# Editing a minibinder against an F5/8 type C domain

The target is an F5/8 type C domain-containing protein from Protostomia.

Target sequence: MFDLALSEAGAQIILATSSDDKYPPENMIDGKDDTFWTTCGLYPQEFIIKFTSLVSINTIQISCYNVKKLKMEVSSDDNQAFKTLAEKELQPSDSAPQSEEISGRNVKAMNLRVVIESGYDHFCAVYKICVHGNAERS

Starting binder: SSEERFNEFAEEYKQDFIDFVREYYGEDSELADAAEYSGELDEYMEEHGEKGETISKAFDKLLEENADLVDEDFLIEYHKFLQRLHIKELERQ

This is the structural model for those sequences.
């Protein structure tokens, strides 16, 4: 299984509702633990990862800060509506980043949409998102 | 914990907020005097800290209770200040 979300693997952030030049959304998929994307406005906030091809998602791991309600959605191509994969309410972290692992249930996806519906403060951040799974044969 | 981090740096963040208000409104600002000398901000910091909430909640409360001293342009700059504080907190991780 591979991390399908790495920018090095060809994955792209195709939409983000916040884009600070110093802390851009690409920081979430650069493979580094010490870079982050930060929000710049009101909730909800979201981003979309597009994979290089149709994939089967096994697990999603996200490291973040001040996130409260989190929703994961998938679509199997650019023209299809997103459908809900998971919803989570995260606990506030105790001096360490929040960490969540979410089953992908081996769903097929071209796009992963991550919606931060609410947070524990005015702003939140995402350090890293990893998506483990397999590329589908085409 | 959030409460532990709040307490460790609370006086620094309080001073950062007071400095921000004095930079915006001037050294003789009624709002900055309220923040520094009235005891209101210390009370809100204690209240929100006991709930495990972030220090920005105390700043929000101070501004809500002194809304007659606050204008729209200040709130835009306040939002930027909160973002800077958020970044400062993240970099301490």
């Amino acid at each position: 299984m591979f991390d399908l979300a790495l920018s090095e693997a060809g994955a792209q952030i195709i939409l983000a509702t916040s884009s600070d030049d110093k802390y851009p959304p690409e920081n979430m998929i650069d493979g580094k633990d010490d870079t982050f994307w930060t929000t710049c406005g009101l909730y909800p906030q979201e981003f979309i990862i597009k994979f290089t091809s149709l994939v089967s998602i096994n697990t999603i791991q996200i490291s973040c800060y001040n996130v409260k309600k989190l929703k994961m959605e998938v679509s199997s191509d650019d023209n299809q509506a997103f459908k809900t994969l998971a919803e989570k309410e995260l606990q506030p972290s105790d001096s360490a980043p929040q960490s969540e692992e979410i089953s992908g249930r081996n769903v097929k996806a071209m796009n992963l949409r991550v919606v931060i519906e609410s947070g524990y403060d005015h702003f939140c951040a995402v350090y890293k998102i990893c998506v483990h799974g397999n590329a589908e044969r085409s | 914990s959030s409460e532990e981090r709040f307490n460790e740096f609370a006086e620094e963040y309080k001073q950062d907020f007071i400095d921000f208000v004095r930079e915006y409104y001037g050294e003789d600002s009624e709002l900055a005097d309220a923040a520094e000398y009235s005891g209101e901000l210390d009370e809100y910091m204690e209240e929100h800290g006991e709930k495990g909430e972030t220090i920005s909640k105390a700043f929000d409360k101070l501004l809500e209770e002194n809304a007659d001293l606050v204008d729209e342009d200040f709130l835009i700059e306040y939002h930027k200040f909160l973002q800077r504080l958020h970044i400062k907190e993240l970099e301490r991780q």

All structures and changes in binding described here are computed predictions, untested by experiment.

## Mutant 1

The binder edits p.Asp60Val, p.Ile87Val, p.Leu90Met and p.Gln93Phe send computed binding sharply down. In the starting design, Asp60 hydrogen-bonds to target His122, while Ile87, Leu90 and Gln93 together cover target Tyr23, Phe36, Thr38, Tyr65 and Ala125. The mutant cannot be placed reliably, so its contacts are unknown. The starting design remains the current lead.

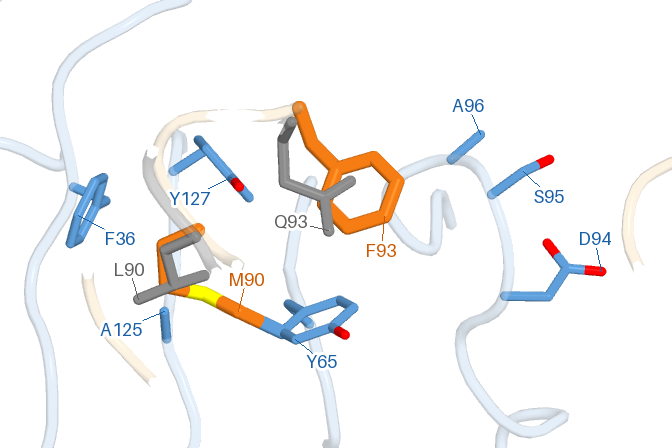
Edits p.Gln93Phe and p.Leu90Met near target Phe36, Tyr65 and Ala125, with old side chains gray, new ones orange and target residues blue. Throughout, dashed lines are the polar contacts of just the one model drawn; the text follows the consensus of the predictions, so the two can differ.

## Mutant 2

With p.Ile87Val alone, predicted affinity is higher. Valine, one carbon smaller, keeps this helix 5 position against target Tyr23 but no longer packs against Thr38. Binder Gln83 gains a hydrogen bond to the target's Thr39 backbone, while binder Arg5 and Gln93 lose packing with target Ser95 and Tyr65, respectively. The smaller side chain may let the helix settle differently. This mutant becomes the current lead.

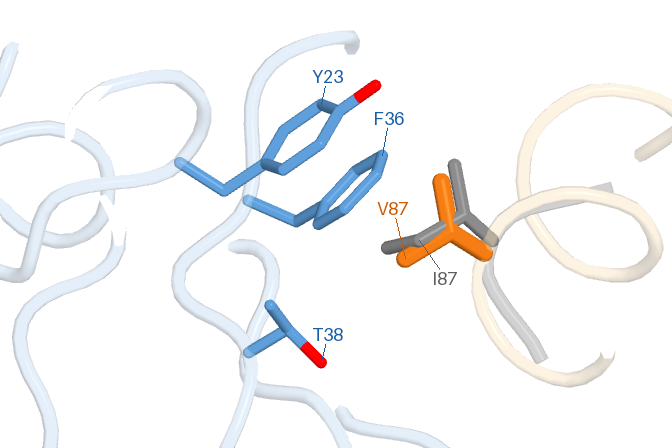
Edit p.Ile87Val beside target Tyr23, Phe36 and Thr38.

## Mutant 3

Combining p.Leu82Val, p.Val87Phe, p.Leu90Glu and p.Glu91Ser is predicted to weaken binding greatly. No dependable complex emerges. Plausibly, Glu90 brings an unwelcome charge to target Phe36, Tyr65 and Ala125, and Ser91 is too short to keep glutamate's hydrogen bond to target Tyr23.

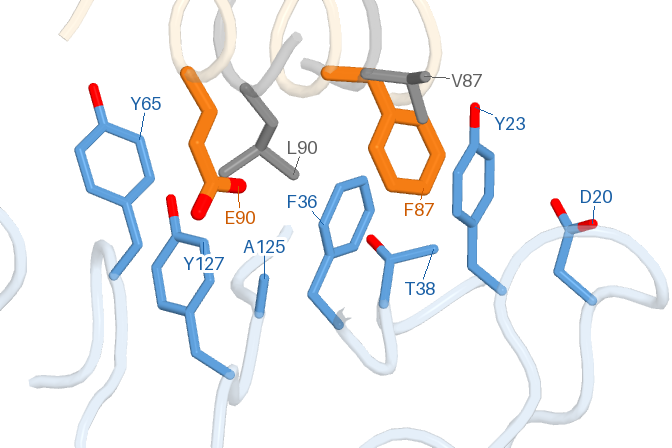
Edits p.Leu90Glu and p.Val87Phe, overlaid on the earlier design's pose, near target Tyr23, Phe36 and Tyr65.

## Mutant 4

With p.Lys57Val, p.Asp60Gln, p.Leu82Ile and p.Glu89Ser, the modelled interaction gets much weaker. In the current lead, Lys57 only grazes target Tyr120, but Asp60 and Glu89 hydrogen-bond to target His122 and Tyr65, and Leu82 rests on His122 and Phe123. The mutant's position is too uncertain to tell which contacts suffer.

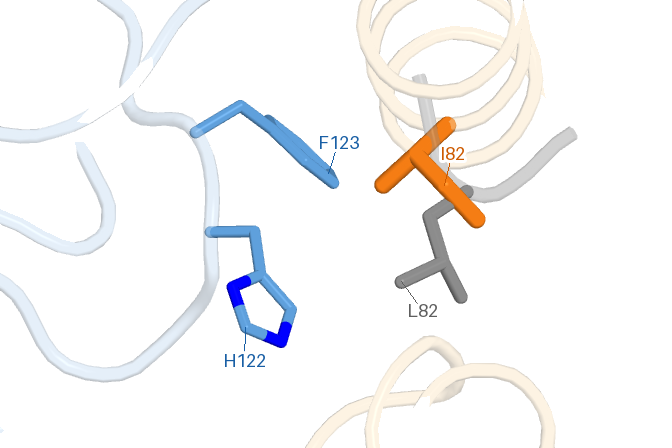
Edit p.Leu82Ile next to target His122 and Phe123.

## Mutant 5

The mutant carrying p.Arg5Ser, p.Leu82Phe, p.Gln83Glu and p.Glu91Ala is far inferior by the score. It has no trustworthy binding geometry, leaving only chemistry as a guide. Alanine cannot reproduce Glu91's hydrogen bond to target Tyr23, and a negative charge at binder position 83 may repel nearby target Asp20.

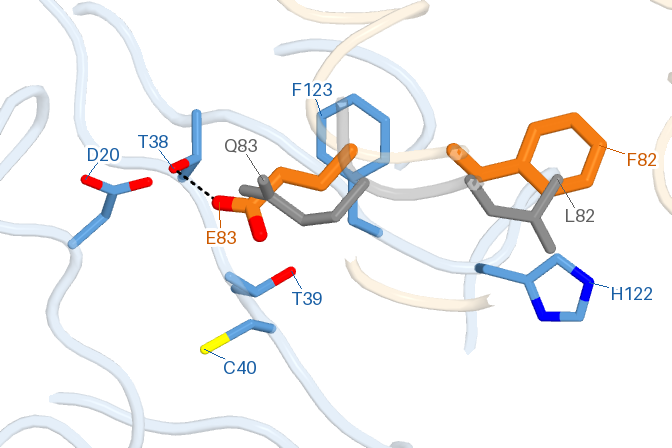
Edits p.Gln83Glu and p.Leu82Phe near target Asp20, Thr39, His122 and Phe123.

## Mutant 6

After p.Gln83Val, p.Glu89Tyr, p.Leu90Val and p.Glu91Asp, predicted affinity is much lower. The new contacts cannot be assigned, but lost reach along helix 5 is a possible cause, since positions 83, 90 and 91 all get shorter. Valine also lacks the amide that lets Gln83 bond to the target's Thr39 backbone.

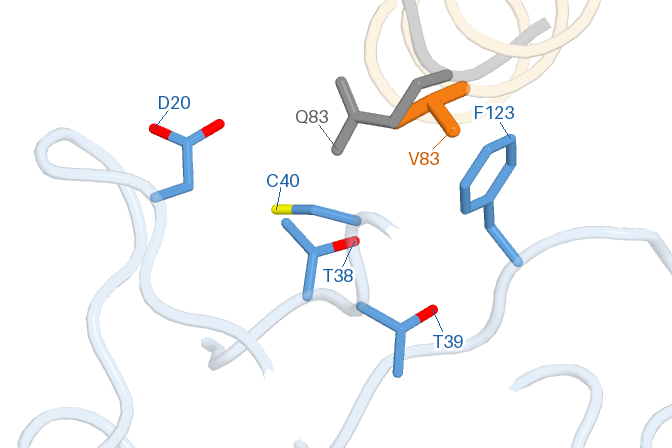
Edit p.Gln83Val, superimposed on the earlier design's pose, near target Thr39 and Phe123.

## Mutant 7

The edits p.Ser1Ile, p.Thr54Ser, p.Ser56Thr and p.Gln83Asn drive computed binding far down. In the current lead, Ser1 brushes target Asp94, Thr54 and Ser56 hydrogen-bond to target Asp121, and Gln83 bonds to target Thr39. The hydroxyls at 54 and 56 and the amide at 83 survive, yet the mutant docks unconvincingly. Hydrogen bonds depend on distance and angle, so even conservative swaps may disrupt them.

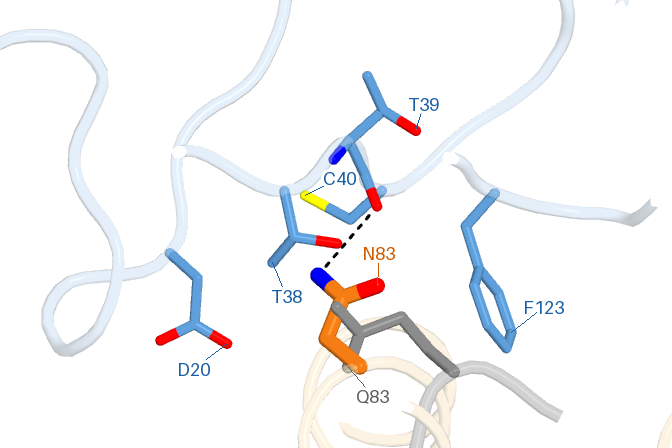
Edit p.Gln83Asn near target Thr38, Thr39 and Phe123.

## Mutant 8

On its own, p.His86Phe is predicted to weaken binding greatly. Binder His86, in helix 5, hydrogen-bonds to target Thr38 and the Cys124 backbone while lying against Phe123 and Cys124. Phenylalanine keeps that packing and extends it to target Tyr65, Asn66 and Ala125, but its ring cannot make those bonds. Broader packing apparently does not repay the loss of polar contacts here.

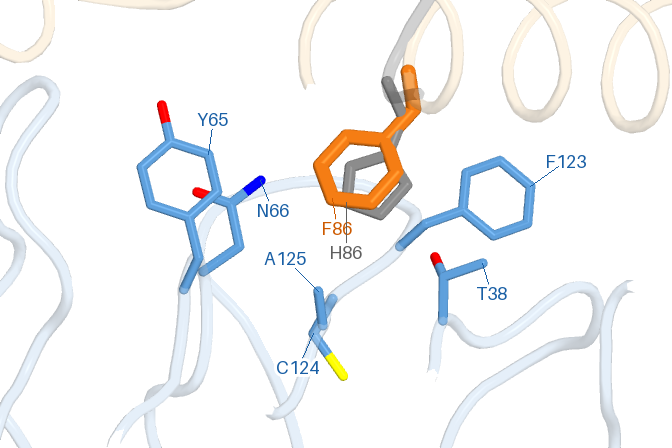
Edit p.His86Phe among target Thr38, Tyr65, Phe123 and Cys124.

## Mutant 9

With p.Leu90Ser, the modelled interaction gets far weaker. Binder Leu90 fits against the largely hydrophobic patch of target Phe36, Tyr65 and Ala125. Small, polar serine probably leaves that surface uncovered, and this single edit is enough to make the binder's placement unreliable.

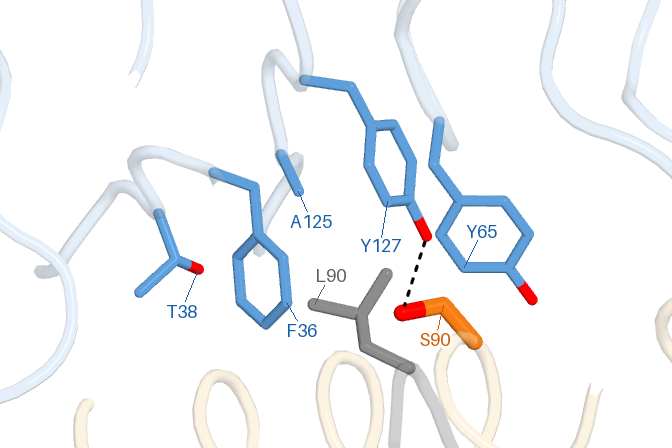
Edit p.Leu90Ser facing target Phe36, Tyr65 and Ala125.

## Mutant 10

For p.Asp60Ala, predicted affinity is much lower. Binder Asp60, in helix 4, hydrogen-bonds to target His122, whereas alanine makes no lasting contact with the target. Binder Leu90 picks up packing against target Tyr127 without rescuing the mutant, which suggests that the aspartate's bond matters considerably.

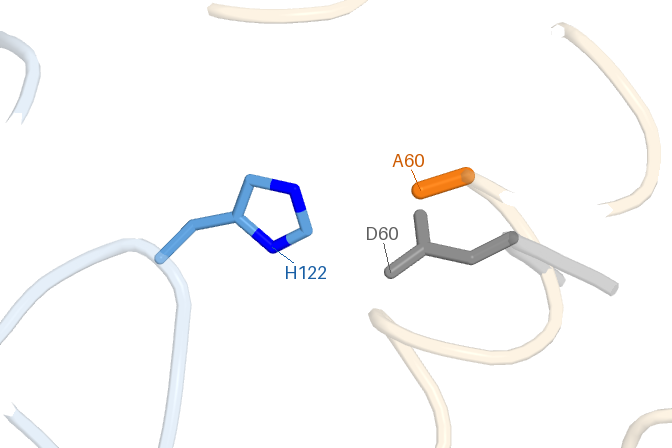
Edit p.Asp60Ala opposite target His122.

## Mutant 11

Together, p.Ser56Leu, p.Leu82Phe, p.Gln83Trp and p.Leu90Ile give a mutant far inferior by the score. Its arrangement on the target is unresolved. Leucine lacks the hydroxyl that Ser56 offers target Asp121, the new rings may crowd target Phe123, and isoleucine's branching may fit position 90 poorly. These possibilities cannot be separated.

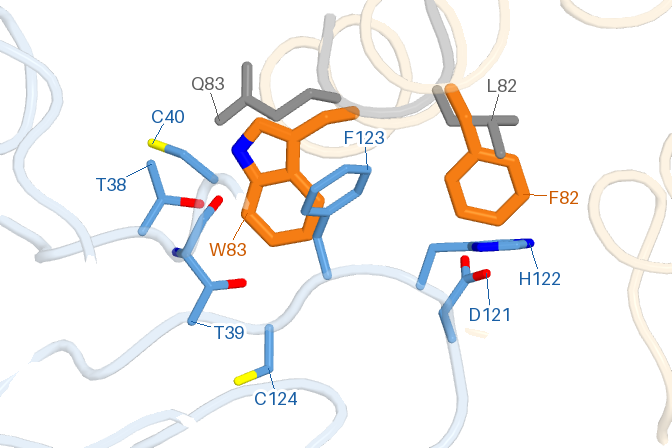
Edits p.Gln83Trp and p.Leu82Phe, overlaid on the earlier design's pose, near target Cys40, His122 and Phe123.

## Mutant 12

With p.Ser1Gln, p.Leu82Met, p.Gln83Lys and p.His86Phe, computed binding goes down. Binder Lys83 keeps glutamine's contacts and adds a salt bridge to target Asp20, plus a hydrogen bond and packing with Thr38. However, Phe86 again forfeits histidine's hydrogen bonds, Met82 and Gln1 only skim the target, and binder Thr54 loses its bond to target Asp121. The drop is smaller than with p.His86Phe alone, perhaps thanks to lysine, though its effect is not isolated.

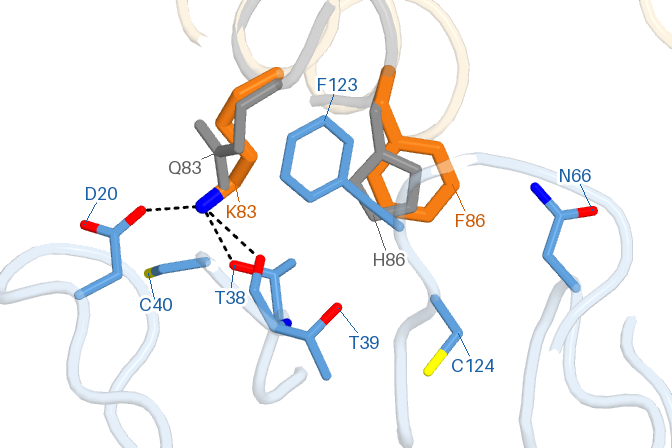
Edits p.His86Phe and p.Gln83Lys near target Asp20, Thr38, Phe123 and Cys124.

## Mutant 13

The single edit p.Gln83Tyr is predicted to strengthen binding. Glutamine bonds to the target's Thr39 backbone and touches Phe123. Tyrosine instead hydrogen-bonds to target Asp20 and lies against Asp20, Thr38, Cys40 and Phe123. A ring tipped with a hydroxyl seems well suited to this partly polar surface. Binder His86 loses its bond to the target's Cys124 backbone, suggesting that this bond is dispensable. The mutant, carrying Tyr83 and Val87, becomes the current lead.

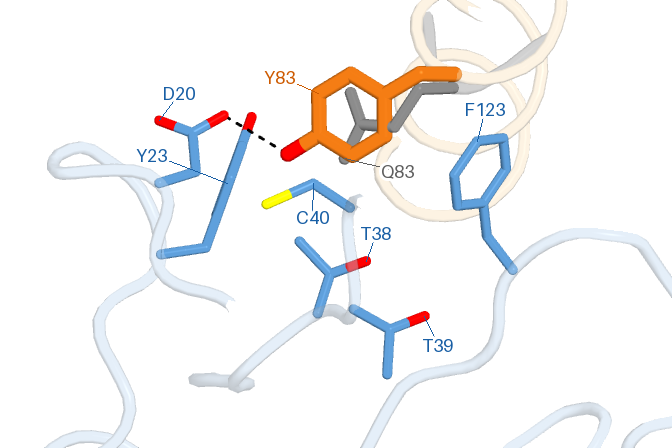
Edit p.Gln83Tyr among target Asp20, Thr38, Cys40 and Phe123.

## Mutant 14

Adding p.Lys57Ser, p.His79Arg, p.Leu90Tyr and p.Glu91Asp makes the modelled interaction much weaker. No reliable complex is predicted. Binder Lys57 and His79 make only glancing contacts in the current lead, so the other edits are likelier causes. Tyrosine may be too bulky for Leu90's patch, and Asp91 may fall short of target Tyr23.

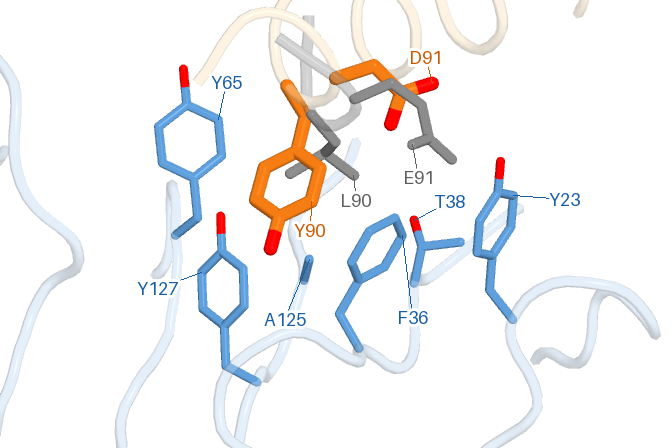
Edits p.Leu90Tyr and p.Glu91Asp, superimposed on the earlier design's pose, near target Tyr23, Phe36 and Tyr65.

## Mutant 15

With p.Ser2Arg, p.His48Phe, p.His79Asn and p.Val87Ile, computed binding goes up. In helix 1, Ser2 has no persistent target contact, whereas Arg2 lies against target Pro92 and makes a backbone hydrogen bond to Asp94. Binder Arg5 also gains a hydrogen bond and packing with target Tyr65.

The other edits show little at the interface. Position 48 lacks stable contact before and after, position 79 stays marginal, and the restored Ile87 meets target Tyr23 as valine does. Better anchoring of helix 1 is a plausible explanation, but no edit can be credited alone. All four are carried into the current lead.

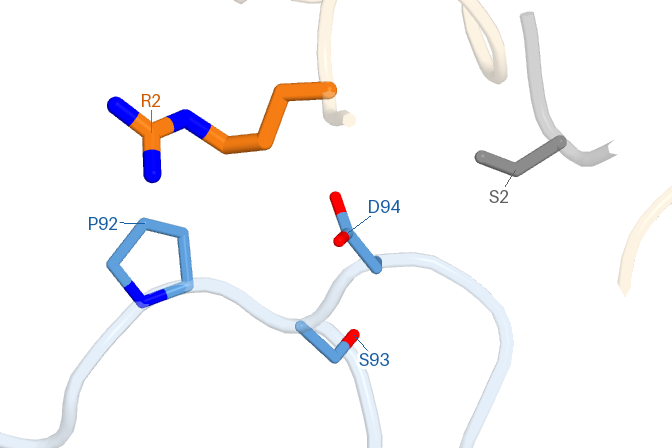
Edit p.Ser2Arg near target Pro92, Ser93 and Asp94, with the old binder overlaid on the new pose.

## Mutant 16

The combination of p.Arg5Gln, p.Asp60Ser, p.Ile87Leu and p.Glu91Lys leaves predicted affinity far lower. Binder Gln5 gives up arginine's hydrogen bonds and packing with target Tyr65 and Asp94. Ser60 scarcely reaches target His122, and binder Thr54 loses its bond to target Asp121. Leu87 and Lys91 preserve the contacts with target Tyr23, so the damage more likely comes from positions 5 and 60.

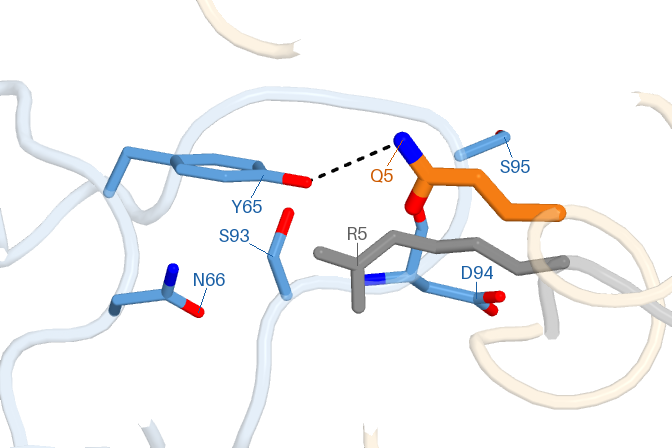
Edit p.Arg5Gln near target Tyr65, Asp94 and Ser95.

## What this target wants from a binder

The best design is mutant 15, far superior to the start by the score. Its net edits are p.Ser2Arg, p.His48Phe, p.His79Asn and p.Gln83Tyr.

Final binder: SREERFNEFAEEYKQDFIDFVREYYGEDSELADAAEYSGELDEYMEEFGEKGETISKAFDKLLEENADLVDEDFLIEYNKFLYRLHIKELERQ

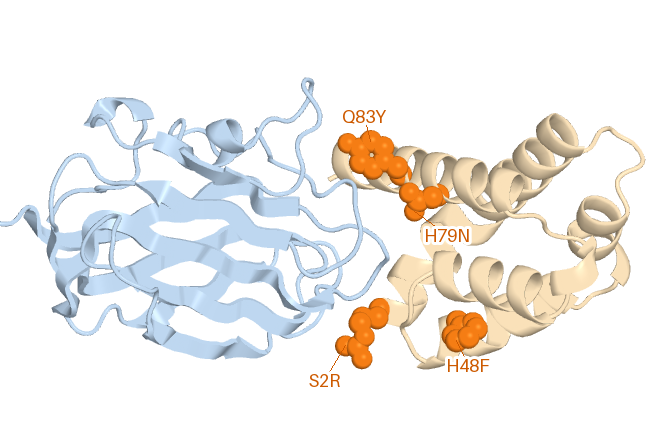
The final complex, with the target pale blue, the binder pale orange and side chains that differ from the start as orange spheres.

The predictions favor an interface centered on binder helix 5. Single edits support tyrosine at 83, reaching target Asp20; histidine at 86, bonding to target Thr38; and leucine at 90, covering target Phe36, Tyr65 and Ala125. Target Tyr23 is met by a hydrogen-bonding glutamate at 91 and valine or isoleucine at 87, with valine ahead in the only isolated comparison. Binder Leu82 and Glu89 add contacts with target His122 and Tyr65.

Elsewhere, the predictions favor aspartate at 60 for target His122. Less directly, they support hydroxyls at 54 and 56 for target Asp121, and arginines at 2 and 5 for target Pro92, Asp94 and Tyr65.

The clearest edits to avoid are those that strip hydrogen bonding from positions 60 or 86, or put a small polar residue at 90. Extra packing appears to help where the side chain also satisfies the target's nearby polar groups.